# Design review: an antibody Fv against a Spo0E-like sporulation regulatory protein

The target is a Spo0E-like sporulation regulatory protein from Clostridia, and the sequence used here may be a single domain of it. The site is mostly helical, with a few loop residues, and mixes many aspartates and glutamates with polar and nonpolar side chains.

Target sequence: MSKIVNITSKEDKDQKLQDIANSLQELKDVMAEVIEAYEEDNADSRKMDTLTEALDALEDAYEAVSDVLLEEL

Starting Fv: VH: EVQLVQSGAEVKKPGSSVKVSCKASGGTFRAFYISWVRQAPGQGLEWMGGIDLFYGTTNYAQKFQGRVTITADESTSTAYMELSSLRSEDTAVYYCARGLGMKESRLFASWGQGTLVTVSS VL: NFMLTQPHSVSESPGKTVTISCTRSSGNYKLRKAYWYQQRPGSAPTTVIYRNDKRFSGVPDRFSGSIDSSSNSASLTISGLKTEDEADYYCQSRDYVRSQYVFGGGTKLTVL

All structures and outcomes here come from computation, so each verdict reflects a predicted interface and no measured affinity. Binder residues carry the prefix VH or VL, and residues without one belong to the target. Numbering runs sequentially along each chain. Each variant is made from the running best and compared with it, beginning with the starting Fv, which has no reliable placement on the target.

## Variant 1: VL Y29A

VL Y29A, in CDR-L1, is expected to hurt. It reduces an aromatic side chain to a methyl group, but neither version docks convincingly, so no particular contact can be blamed. The starting Fv remains the running best.

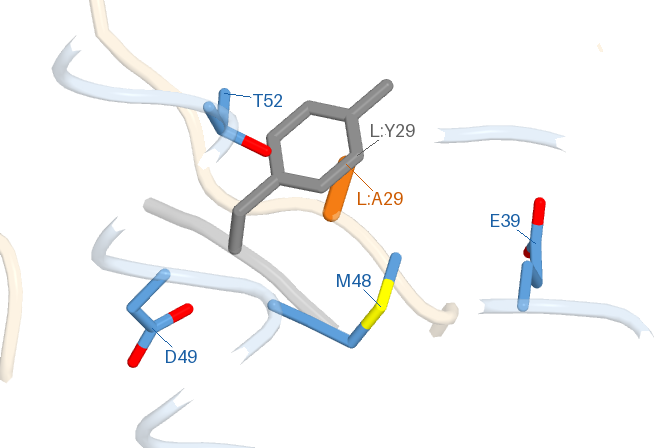
VL Y29A is shown with the old side chain in gray, the new one in orange, and target E39, M48, D49 and T52 in blue. These views use one predicted model apiece and draw its polar contacts as dashes; the discussion ignores those that don't recur across predictions.

## Variant 2: VH F54Y, VL K33L and VL R51T

Together, VH F54Y, VL K33L and VL R51T are predicted to destabilize the complex. They add a hydroxyl to CDR-H2 and remove positive charges from CDR-L1 and CDR-L2. The pose stays uncertain and their effects cannot be separated. All are dropped.

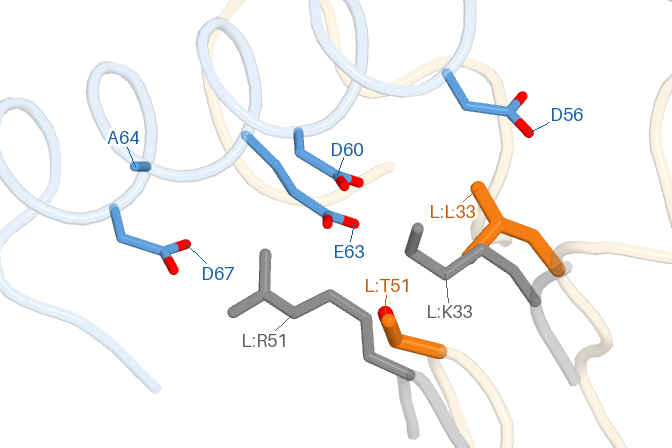
VL R51T and VL K33L appear with target D56, D60, E63, A64 and D67.

## Variant 3: VH M102P

VH M102P is expected to hurt and is not kept. Proline restricts the CDR-H3 backbone and removes an amide hydrogen, but with no dependable pose before or after, the cause remains open.

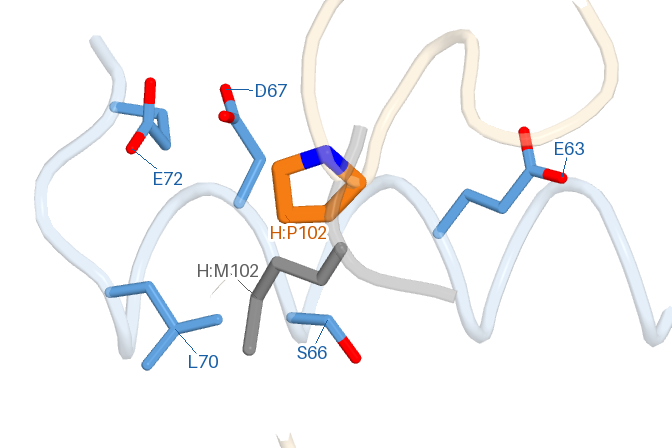
VH M102P is shown near target E63, S66, D67 and L70, with the old binder laid onto the new pose.

## Variant 4: VH K103V

The neighboring mutation, VH K103V, is predicted to destabilize the complex. Taking a positive charge out of CDR-H3 may be unfavorable against an acidic target, though the placement is too uncertain to confirm this. The starting Fv stays in place.

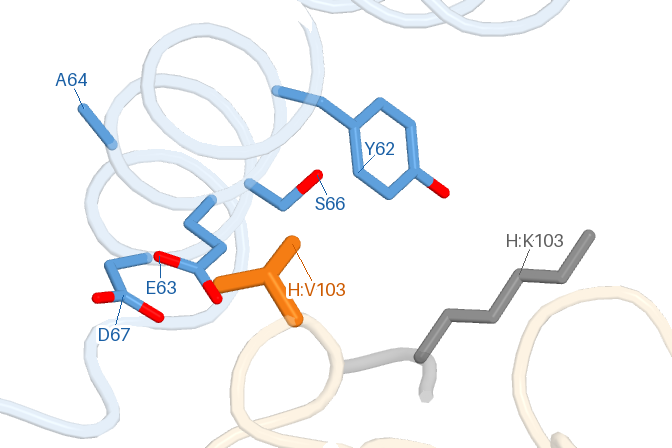
VH K103V is shown near target Y62, E63, S66 and D67, with the old binder laid onto the new pose.

## Variant 5: VH M102R

VH M102R is predicted to stabilize the complex greatly, and it becomes the running best. The Fv now has a well-defined pose, in which the new CDR-H3 arginine lies against D67 and forms a salt bridge with E71. Arginine offers a long reach, like methionine, but ends in a positive charge. That probably suits this acidic end of the target in a way neither methionine nor proline can.

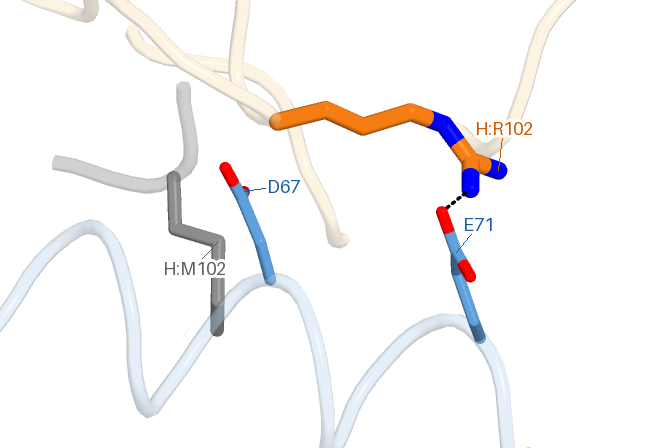
VH M102R appears with target D67 and E71, with the old binder laid onto the new pose.

## Variant 6: VH Y55F

In CDR-H2, VH Y55F is expected to hurt. The tyrosine hydrogen-bonds to the side chain and backbone of N22 and rests against Q25 and Y62, whereas phenylalanine keeps only the Y62 contact. VH R102 gains contact with L70, but VH F54 loses S66, VH S105 loses E63, and VL N28 loses its bond to the A43 backbone. The hydroxyl seems to help seat this design, and tyrosine is retained.

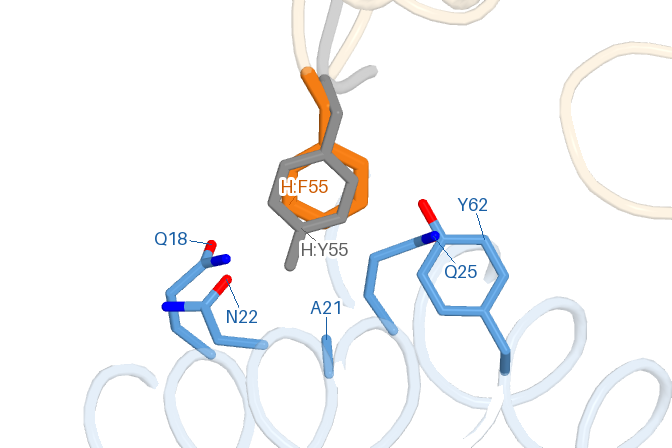
VH Y55F is drawn with target Q18, A21, N22, Q25 and Y62.

## Variant 7: VH T28N

VH T28N is predicted to destabilize the complex severely and is discarded. This CDR-H1 threonine has no consistent target contact in the running best, yet with asparagine the Fv no longer docks reliably. The contacts do not explain the loss.

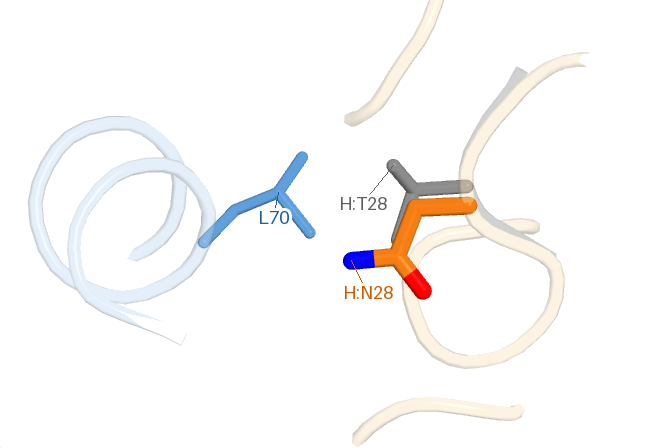
VH T28N is shown with target L70.

## Variant 8: VH G101R, VH R106H and VL K30R

The combination of VH G101R, VH R106H and VL K30R is expected to help, and it becomes the running best. In CDR-H3, VH G101 only grazes E63 and D67. Its replacement lies against E63, hydrogen-bonds to that residue's backbone and to S66, and forms a salt bridge with D67. VH R106 gives up salt bridges with D56, E59, D60 and E63, leaving a histidine hydrogen-bonded to E59. In CDR-L1, VL R30 keeps the lysine's packing and backbone hydrogen bond with D49 and adds a salt bridge to it.

Elsewhere, VH Y33 and the backbone of VH R102 gain hydrogen bonds to E63, while VH A31 loses L70, VH S105 loses E63, and VL K33 loses its salt bridge with D60. Moving positive charge within CDR-H3 may fit the helix better, but no single mutation can take the credit.

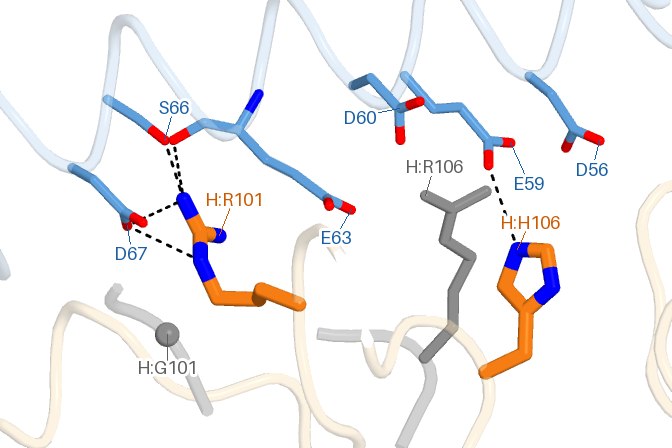
VH R106H and VH G101R appear with target D56, E59, D60, E63, S66 and D67.

## Variant 9: VH F54H, VH Y55H and VL Y96R

Combining VH F54H, VH Y55H and VL Y96R is expected to hurt badly. In the running best, VH F54 nestles among Y62, S66, L69 and L70, and VH Y55 meets N22 and Q25. VL Y96, in CDR-L3, covers T52 and D56 and hydrogen-bonds to the latter. The variant has no trustworthy pose and is dropped. Making these positions more polar all at once plausibly costs too much packing, though their shares are unknown.

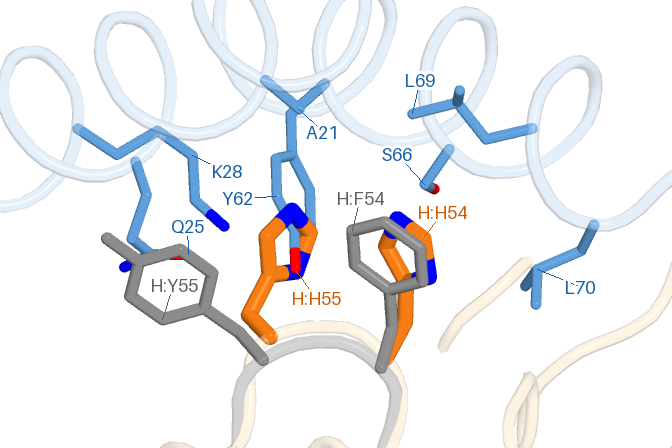
VH F54H and VH Y55H are laid onto the earlier design's pose, near target Q25, Y62, S66, L69 and L70.

## Variant 10: VH L100Y

VH L100Y is predicted to destabilize the complex sharply, so leucine stays. The leucine makes no persistent target contact, but replacing it leaves the docking uncertain. A bulkier ring might disturb the shape of CDR-H3, which the contacts cannot establish.

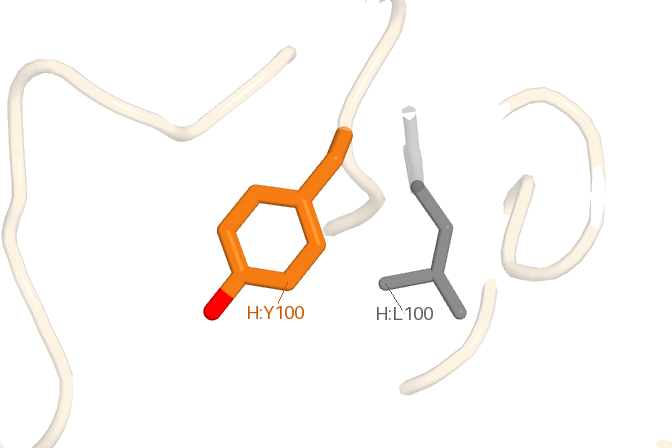
VH L100Y is laid onto the earlier design's pose, with no target residue close enough to draw.

## Variant 11: VH D52R, VH R102N and VL N28T

As a set, VH D52R, VH R102N and VL N28T are expected to hurt greatly. Beforehand, VH D52 in CDR-H2 touches and hydrogen-bonds to Y62. VH R102 contacts E63 and A64, bonds to E63 through its backbone, and pairs with D67. VL N28 in CDR-L1 bonds to the A43 backbone and lies against S45 and M48. Afterwards no reliable pose remains. Losing the arginine is a plausible contributor, given variant 5, but it is not isolated here. None is kept.

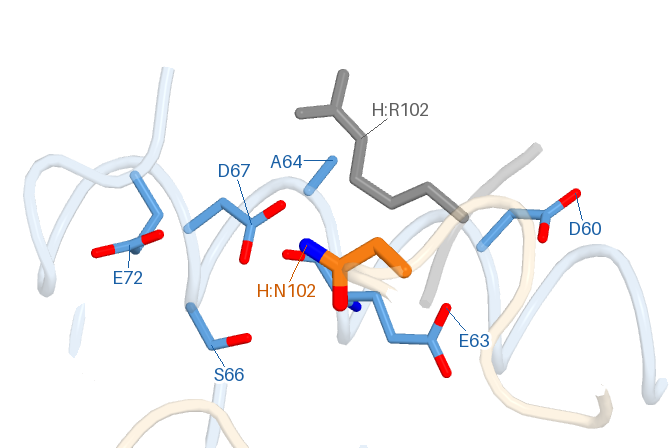
VH R102N is laid onto the earlier design's pose, near target E63, A64, S66 and D67.

## Variant 12: VH R101N

On its own, VH R101N is predicted to destabilize the complex severely. The arginine engages E63, S66 and D67, whereas the asparagine variant has no settled placement. A short, neutral amide presumably cannot replace that reach and charge. The arginine stays and appears important to this design, although this does not show that it alone accounts for variant 8.

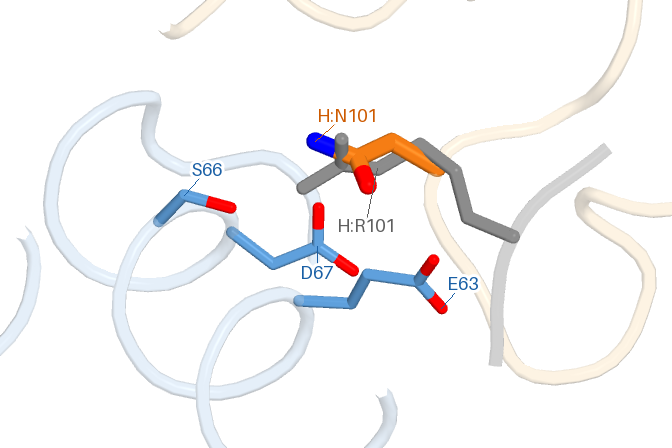
VH R101N is laid onto the earlier design's pose, beside target E63, S66 and D67.

## Variant 13: VL K33F

VL K33F, in CDR-L1, is predicted to stabilize the complex and joins the running best. The lysine forms a salt bridge with D56, which phenylalanine merely brushes. VL Y29 also loses contact with D49, VL R30 its salt bridge with D49, and VL R32 its hydrogen bond to T52. These losses do not explain the gain. Better packing within the Fv, or less crowding of positive charges, is possible but speculative.

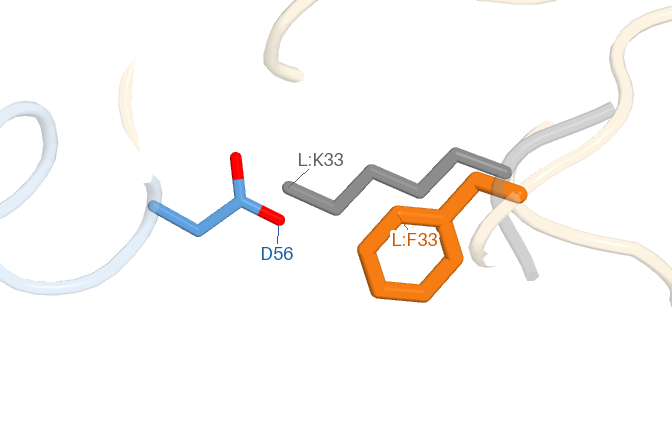
VL K33F is shown beside target D56.

## Variant 14: VL S99W

In CDR-L3, VL S99W is expected to hurt a great deal and is rejected. Serine lightly touches A32 and L55, while tryptophan only skims E59. CDR-L1 gains contacts with D49 and E53, but VL N28 loses its bond to the A43 backbone and VL Y29 loses M48 and T52. The large ring may shift the light chain away from useful packing while adding little itself.

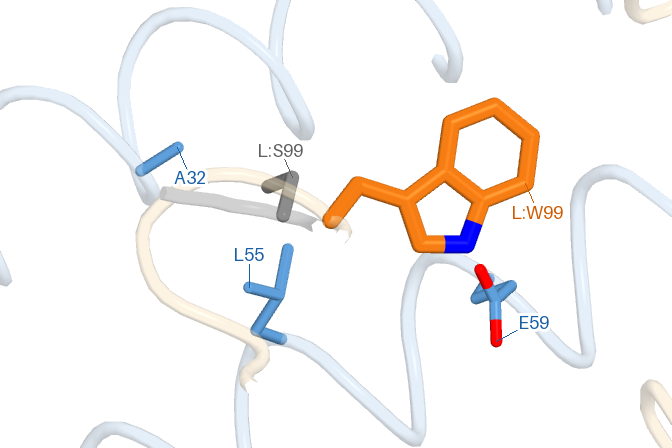
VL S99W appears with target A32, L55 and E59.

## Variant 15: VL Y96R

Taken alone, VL Y96R is predicted to destabilize the complex. Tyrosine lies over T52 and D56 and hydrogen-bonds to D56. Arginine instead contacts L55 and D56 and forms salt bridges with D56 and E59. VH R102, VH H106 and VL R30 gain interactions, but packing is lost between VH D52 and Y62, VL R32 and T52, and VL V97 and E39. The ring's fit seems to be worth more than added charge, so tyrosine stays.

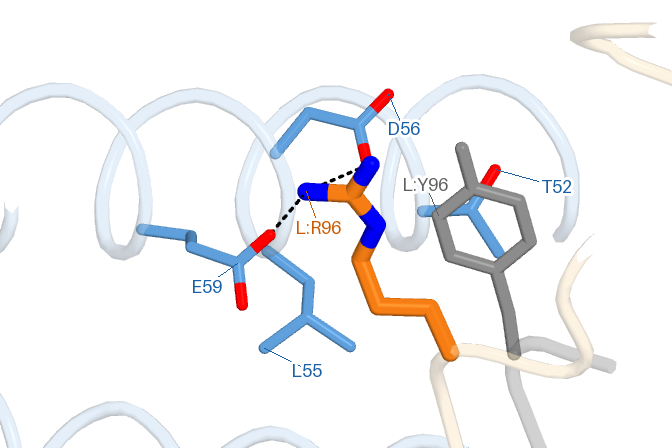
VL Y96R is drawn with target T52, L55, D56 and E59.

## Variant 16: VH Y55S

VH Y55S is expected to make little difference, and the running best is unchanged. Tyrosine rests against N22 and Q25, while serine makes only glancing contact with Q25 and Y62, and VL R30 regains its salt bridge with D49. The ring appears dispensable here. Since phenylalanine is expected to hurt, polarity may matter more than size, though that mutation is tested on an earlier design.

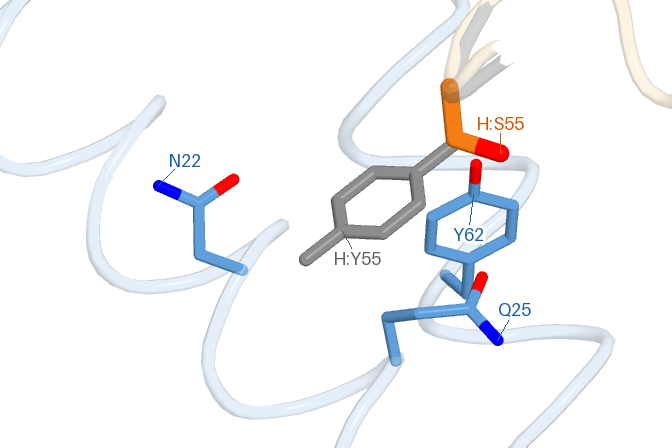
VH Y55S is shown with target N22, Q25 and Y62.

## The resulting design

The overall best is variant 13, which carries VH G101R, VH M102R, VH R106H, VL K30R and VL K33F. Together these are predicted to stabilize the complex greatly relative to the start, with a confidently modelled interface.

Final Fv: VH: EVQLVQSGAEVKKPGSSVKVSCKASGGTFRAFYISWVRQAPGQGLEWMGGIDLFYGTTNYAQKFQGRVTITADESTSTAYMELSSLRSEDTAVYYCARGLRRKESHLFASWGQGTLVTVSS VL: NFMLTQPHSVSESPGKTVTISCTRSSGNYRLRFAYWYQQRPGSAPTTVIYRNDKRFSGVPDRFSGSIDSSSNSASLTISGLKTEDEADYYCQSRDYVRSQYVFGGGTKLTVL

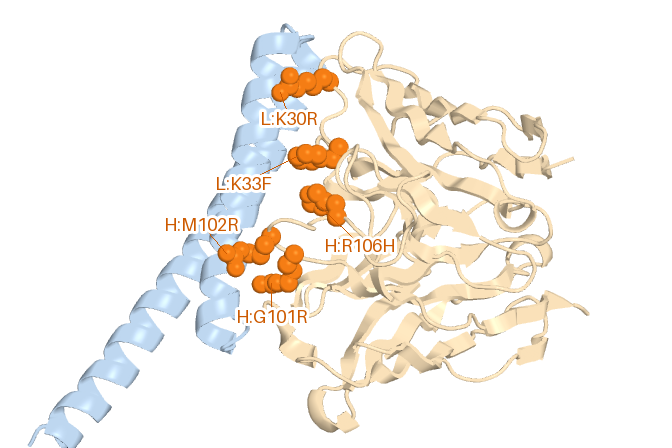
The whole complex is shown with the target in pale blue, the binder in pale orange, and side chains that differ from the start as orange spheres.

## What this target wants from a binder

The predictions favor long, positively charged side chains at VH 101 and VH 102, where arginines engage E63 and pair with D67. Single mutations support both choices. VH Y33 and VH H106 add hydrogen bonds to E63 and E59, respectively. Further along the acidic face, VL R32 pairs with D56 and VL R94 with D56 and E59, though neither is tested by mutation.

The models also favor aromatic packing around those charges: VH F54 against Y62, L69 and L70, VL Y29 against M48 and T52, and VL Y96 against T52 and D56. Of these, VL Y96 has the clearest direct support. Phenylalanine is preferred to lysine at VL 33, for reasons the contacts leave open, and VH 55 accepts either tyrosine or serine.

The predictions argue against asparagine at VH 101, phenylalanine at VH 55 and tryptophan at VL 99. They also discourage adding arginine simply because an acid is nearby, as VL Y96R shows. Finally, a position without steady target contact is not necessarily free to change, since both VH T28N and VH L100Y are expected to hurt greatly.